Scientist: The target is a cyanobacterial MPN domain-containing protein: MLSLTPSQIEQLITQAQTCYPEECCGLLLGHNKTVREIWPTENTWTLEFSQGMPELLPPNPQAQSRHDRFAIAPTAILKAQKYARTQDLAIIGIYHSHPDHPAIPSEYDRVIAWDIYSYLILSVENQQVTTYRSWQLDGDRQFQEEPIQINS

The starting minibinder is: GKSSKDRIAFVIMNLLVVIELKGKGYIVTVYDALTGEEIVELSLNEKGELKLVPDDPESRENYDFYIQYLFGPPDEESKKKFAAIVFKVAQRLR

The two are predicted to dock like this:
């Protein structure tokens, strides 16, 4: 069960609606499935990402833009990890939005996912968040829905 | 990836890895491919062993981070996997 405050959910909703029609993304900092801080990041996905060693990266022939893909720069993640440690927190999750699509992980989301994180997805339809759901990989690397609790 | 007579590079999961000849071995530099920032520098010897340059707490943290980023646990097995990948690519310079 992933736990957030109303203020934290409102922050995520605002970012997702502001970034529409592009995917927003960022990190969830906390411990024991309790989110303490939201760490927004720039969506830095580019088509140049497709070059490299294909045996180490899944092919993505359908990816066209930040409207249906997201990327968090490795140095943005590293900065968040260093900050979290100074606050006795950890990165516990990643969030991103799905413009005009359900809050359900795509095959791309599954392939790039890390099994130690919660994946919070916000569906944004016509510039409004309509739903948000959290997911975590099981032992077979298949996403299973994780309940969300909103606490004061 | 790109190559020349004394350097080769590849991209993996938004990391740019640049390998350059140096003596009997290589210099390996890992960059954030999206921002261009250097994350870590390593030396790779002719036996395929990686070492941090410099080997200090910050460099160890940066190295452990991107091993975790690529492979999950920043353990010896994951570090050996990275070293093997880099060494395989590096040998194309020879």
């Amino acid at each position: 069960m992933l736990s957030l405050t109303p203020s934290q959910i409102e922050q995520l909703i605002t970012q997702a609606q502001t970034c529409y029609p592009e995917e927003c993304c960022g990190l969830l900092l906390g411990h024991n499935k309790t989110v303490r801080e939201i760490w927004p990041t720039e969506n830095t996905w580019t088509l140049e990402f497709s070059q490299g060693m294909p045996e180490l990266l899944p092919p993505n022939p359908q990816a066209q833009s930040r409207h249906d893909r997201f990327a968090i720069a490795p140095t943005a993640i590293l900065k968040a990890q260093k900050y979290a440690r100074t606050q006795d927190l950890a990165i516990i999750g990643i969030y991103h939005s799905h413009p005009d699509h359900p809050a359900i992980p795509s095959e791309y989301d599954r392939v790039i996912a890390w099994d130690i994180y919660s994946y919070l997805i916000l569906s944004v339809e016509n510039q409004q968040v309509t739903t948000y759901r959290s997911w975590q990989l099981d032992g077979d690397r298949q996403f299973q829905e994780e309940p969300i609790q909103i606490n004061s | 990836g790109k190559s020349s007579k004394d350097r080769i590079a590849f991209v993996i999961m938004n990391l740019l890895v640049v390998i350059e000849l140096k003596g009997k071995g290589y210099i390996v530099t890992v960059y954030d491919a999206l921002t261009g920032e250097e994350i870590v520098e390593l030396s790779l010897n002719e036996k395929g062993e990686l070492k941090l340059v410099p080997d200090d707490p910050e460099s160890r943290e940066n190295y452990d981070f991107y091993i975790q980023y690529l492979f999950g646990p920043p353990d010896e097995e994951s570090k050996k996997k990275f070293a093997a990948i880099v060494f395989k690519v590096a040998q194309r310079l020879r």

Colleague: All structures and outcomes here are computed predictions, with nothing measured in a lab.

Scientist: What does the binder replacement tyrosine 69 to phenylalanine do?

Colleague: The modelled interaction gets weaker. Tyr69 rests against the target's Pro74 and Trp114, while the variant cannot be placed reliably. Only a hydroxyl is removed, so it may matter, though the contacts don't show how.

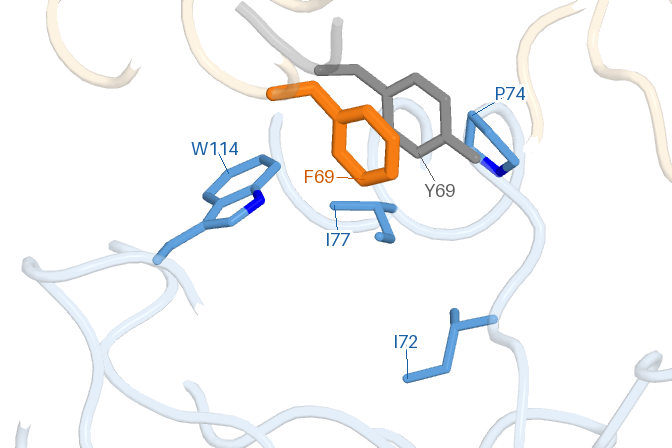
Tyrosine 69 to phenylalanine near target Pro74 and Trp114, with the old side chain gray, the new one orange and target residues blue. Each close-up shows one of several predicted models, with close polar atoms joined by dashes; some don't hold up in repeat predictions, and the text doesn't count them.

Scientist: And phenylalanine 65 to histidine?

Colleague: That is expected to hurt. The binder's Phe65 covers a hydrophobic patch of target Pro74, Ile77 and Leu78. Histidine is more polar and probably suits it poorly, and the binding arrangement becomes uncertain.

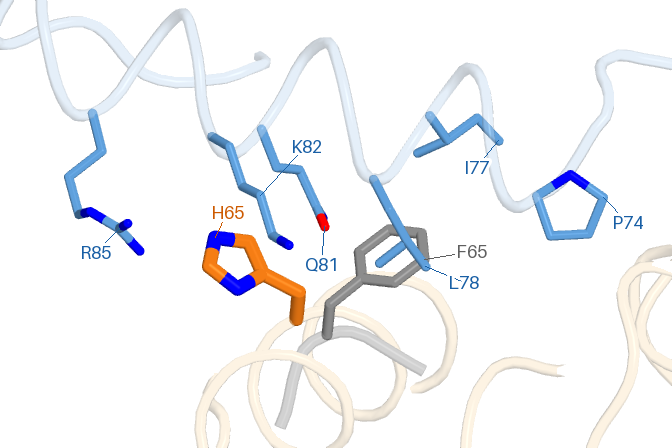
Phenylalanine 65 to histidine beside target Pro74, Ile77 and Leu78.

Scientist: What about isoleucine 12 to leucine with aspartate 32 to serine?

Colleague: Together they are predicted to destabilize the complex greatly, leaving no dependable fit. The binder's Ile12 has no lasting target contact, but its Asp32 touches target Pro74 and hydrogen-bonds to Thr75, including its backbone. Losing that is the likelier cause, though this round cannot separate the replacements.

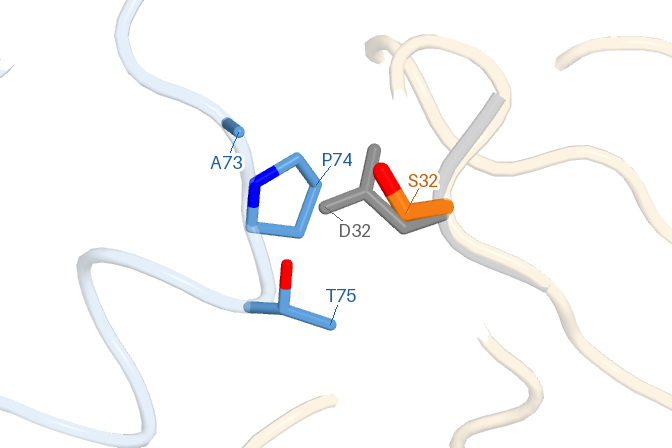
Aspartate 32 to serine, overlaid on the earlier pose, near target Pro74 and Thr75.

Scientist: How does tyrosine 69 to isoleucine fare?

Colleague: It is computed to be unfavorable, with no trustworthy placement. Isoleucine is hydrophobic but short and branched. Since phenylalanine also falls behind, the site by target Pro74 and Trp114 seems to prefer tyrosine's full reach or polar tip.

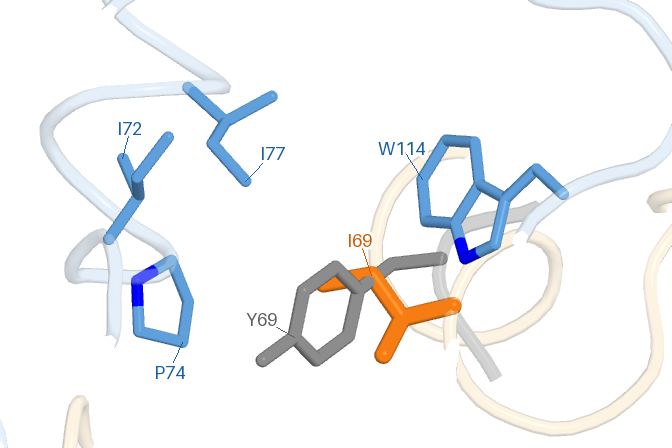
Tyrosine 69 to isoleucine near target Pro74, Ile77 and Trp114.

Scientist: Suppose we change glycine 1 to tyrosine?

Colleague: The modelled interaction weakens, and the docking becomes unclear. The binder's Gly1 has no persistent contact to lose, so the contacts offer no explanation.

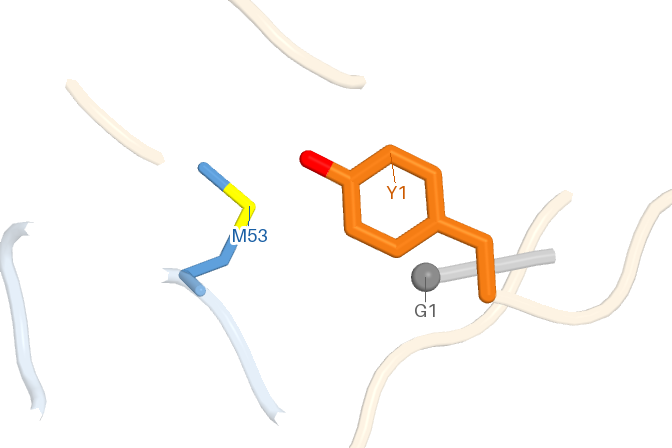
Glycine 1 to tyrosine, with target Met53.

Scientist: And phenylalanine 65 to tyrosine?

Colleague: This is predicted to destabilize the complex, and no reliable arrangement emerges. The ring remains, but as with histidine, a polar group may be unwelcome against target Pro74, Ile77 and Leu78.

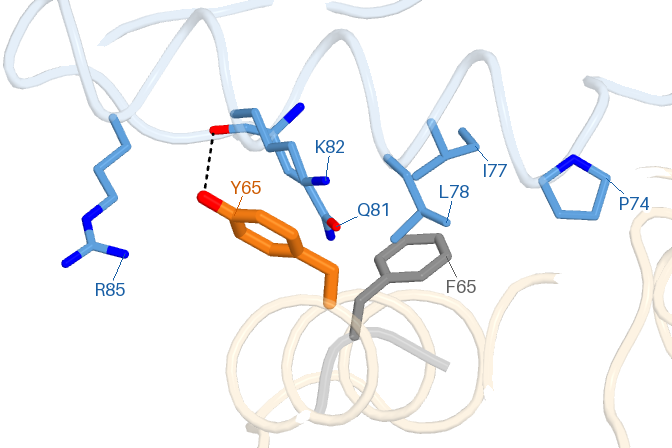
Phenylalanine 65 to tyrosine beside target Pro74, Ile77 and Leu78.

Scientist: What happens with aspartate 32 to isoleucine?

Colleague: It is expected to hurt badly, leaving the binder's position unresolved. Isoleucine's side chain cannot hydrogen-bond, so it presumably gives up aspartate's hold on target Thr75.

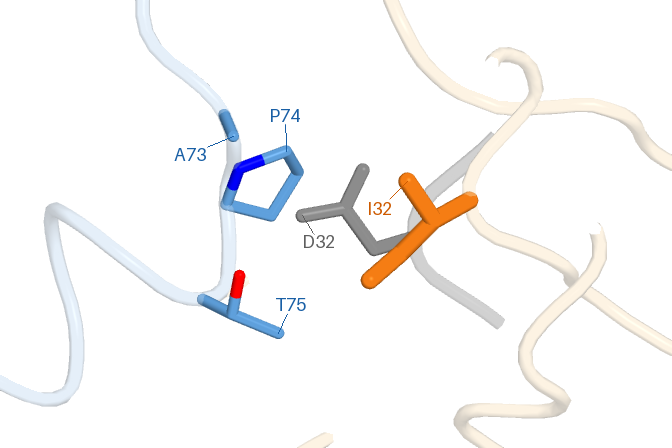
Aspartate 32 to isoleucine by target Ala73, Pro74 and Thr75.

Scientist: And aspartate 32 to asparagine?

Colleague: The modelled interaction gets much weaker, again without a credible fit. Asparagine is similar in size and polar, but neutral, with a donor in place of an accepting oxygen. All the replacements here suggest that target Thr75, near the start of a helix, favors the charged carboxylate itself.

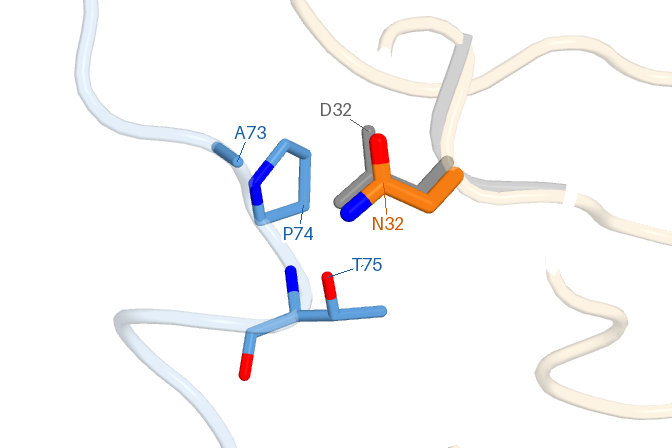
Aspartate 32 to asparagine, overlaid on the earlier pose, near target Pro74 and Thr75.

Scientist: What about asparagine 14 to tyrosine?

Colleague: That is predicted to stabilize the complex, and it becomes the best design so far. In its binder loop, Asn14 touches only target Pro74. Tyrosine also reaches Trp45, Phe49, Ser50 and Ala71, hydrogen-bonds to the backbone of Thr46 and pairs backbones with Phe49. The larger ring plausibly fills unused space. Meanwhile, binder Val11 meets target Phe49, and binder Gln68 trades its hydrogen bond to target Gln81 for contact with Trp114.

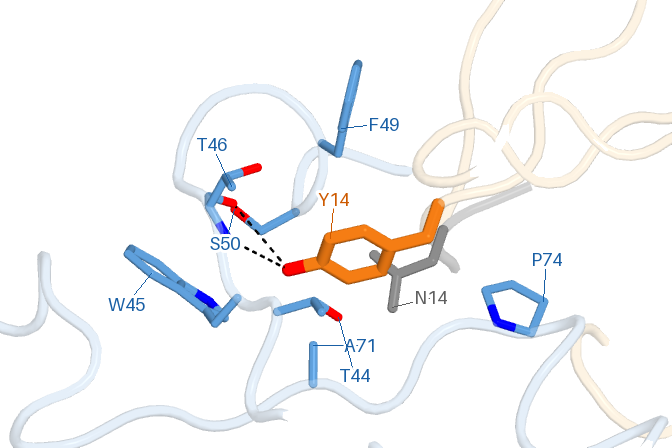
Asparagine 14 to tyrosine among target Trp45, Thr46, Phe49, Ser50, Ala71 and Pro74.

Scientist: With Tyr14 kept, what do leucine 15 to arginine and isoleucine 39 to serine do together?

Colleague: They are computed to be highly unfavorable, and the placement becomes doubtful. From binder strands, Leu15 leans on target Pro74 and Ile39 on Thr75. Putting a charge in one nonpolar contact and shrinking the other could each be costly.

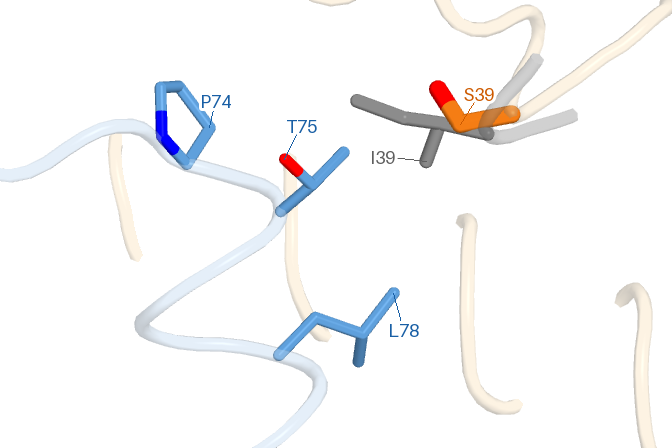
Isoleucine 39 to serine near target Pro74, Thr75 and Leu78.

Scientist: And serine 43 to glutamate?

Colleague: The modelled interaction is essentially unchanged, so serine stays. Neither side chain engages the target consistently from this binder strand.

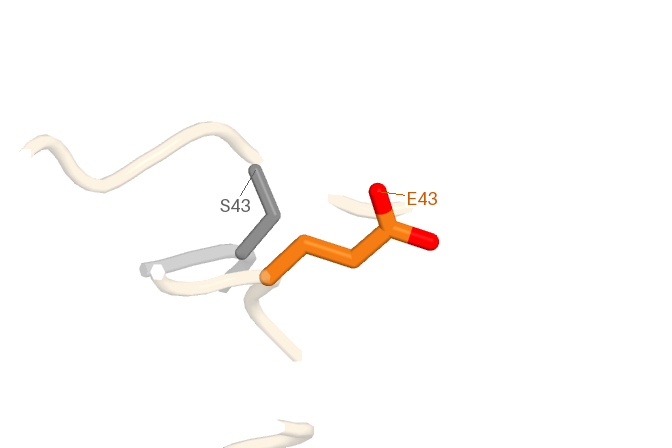
Serine 43 to glutamate, with no target residue close enough to draw.

Scientist: How about phenylalanine 65 to leucine?

Colleague: It is expected to hurt, with no clear docking. Leucine is nonpolar, so polarity alone cannot explain this position. Taken with histidine and tyrosine, it suggests the target's Pro74, Ile77 and Leu78 prefer a broad, flat, wholly nonpolar ring.

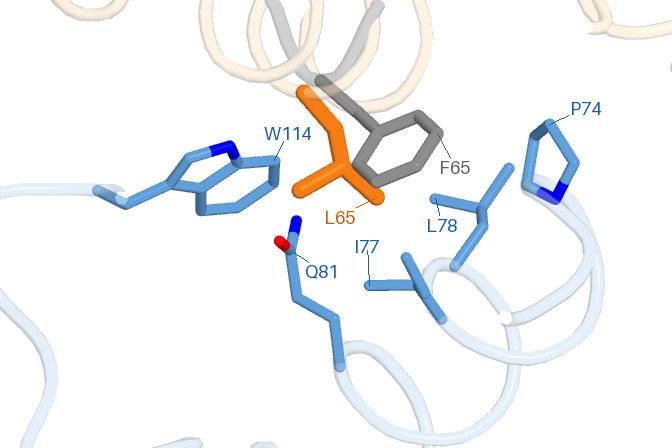
Phenylalanine 65 to leucine, overlaid on the earlier pose, beside target Pro74, Ile77 and Leu78.

Scientist: What comes of methionine 13 to arginine plus proline 54 to isoleucine?

Colleague: The modelled interaction gets stronger, and both join the best design so far. The binder's Met13 pairs backbones with target Gln51 and touches Leu57. Arginine instead lies against Met53 and Ile112 and hydrogen-bonds to Ile112's backbone, which may suit its long stem and polar tip. Binder Gln68 loses contact with target Trp114. Binder position 54 has no regular target contact either way, but neither replacement can take sole credit.

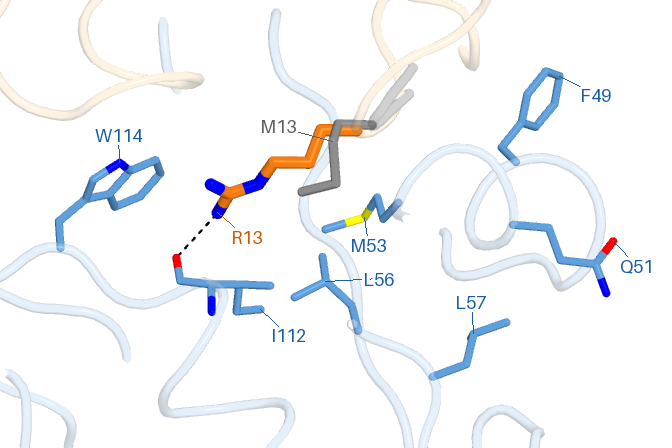
Methionine 13 to arginine near target Gln51, Met53, Leu57 and Ile112.

Scientist: And tyrosine 66 to valine?

Colleague: It is expected to help and is carried forward. Neither residue holds a target contact, but nearby on the same binder helix, Gln68 regains its hydrogen bond to target Gln81. The effect may be indirect, through how the helix settles.

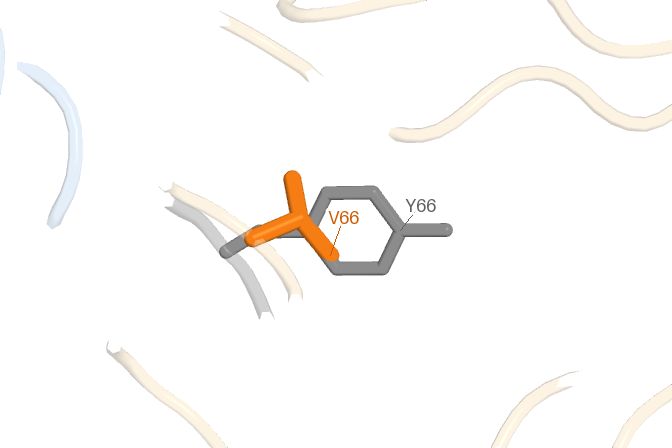
Tyrosine 66 to valine, with no target residue near enough to show.

Scientist: What about isoleucine 39 to methionine with glutamate 61 to asparagine?

Colleague: The pair is computed to be roughly neutral and is not kept. Binder Met39 retains the contact with target Thr75 and adds Pro74. Binder Glu61 touches target Lys82 and forms a salt bridge with Arg85, whereas asparagine only hydrogen-bonds to Arg85. A gain may offset a loss, or both may matter little.

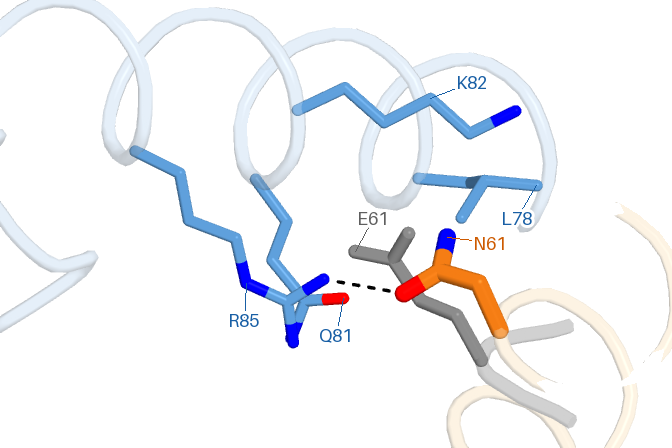
Glutamate 61 to asparagine near target Lys82 and Arg85.

Scientist: Which design is best overall?

Colleague: The one carrying Arg13, Tyr14, Ile54 and Val66, with a confidently modelled interface predicted to be far stronger than at the start: GKSSKDRIAFVIRYLLVVIELKGKGYIVTVYDALTGEEIVELSLNEKGELKLVIDDPESRENYDFVIQYLFGPPDEESKKKFAAIVFKVAQRLR

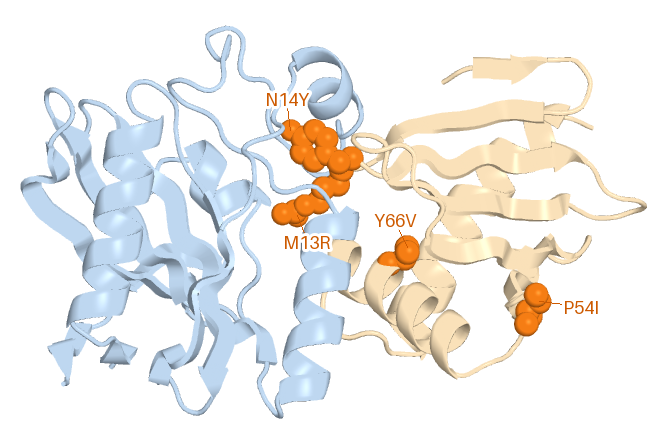
The final complex, with the target pale blue, the binder pale orange and side chains that differ from the start as orange spheres.

Scientist: So what does this target want from a binder?

Colleague: The predictions favor building around target Pro74 and Thr75, with aspartate at binder position 32 for hydrogen bonds, phenylalanine at 65 for the hydrophobic patch, and tyrosine at 69 by Trp114. Tyrosine at 14 extends the interface to target Phe49 and Ala71, and arginine at 13, seen only alongside Ile54, reaches Met53, Ile112 and Trp114. Binder Glu37, Glu58 and Glu61 complement target Lys79, Lys82 and Arg85, though their individual worth is untested. The predictions favor keeping binder positions 15 and 39 nonpolar, and avoiding even conservative replacements at 32, 65 and 69.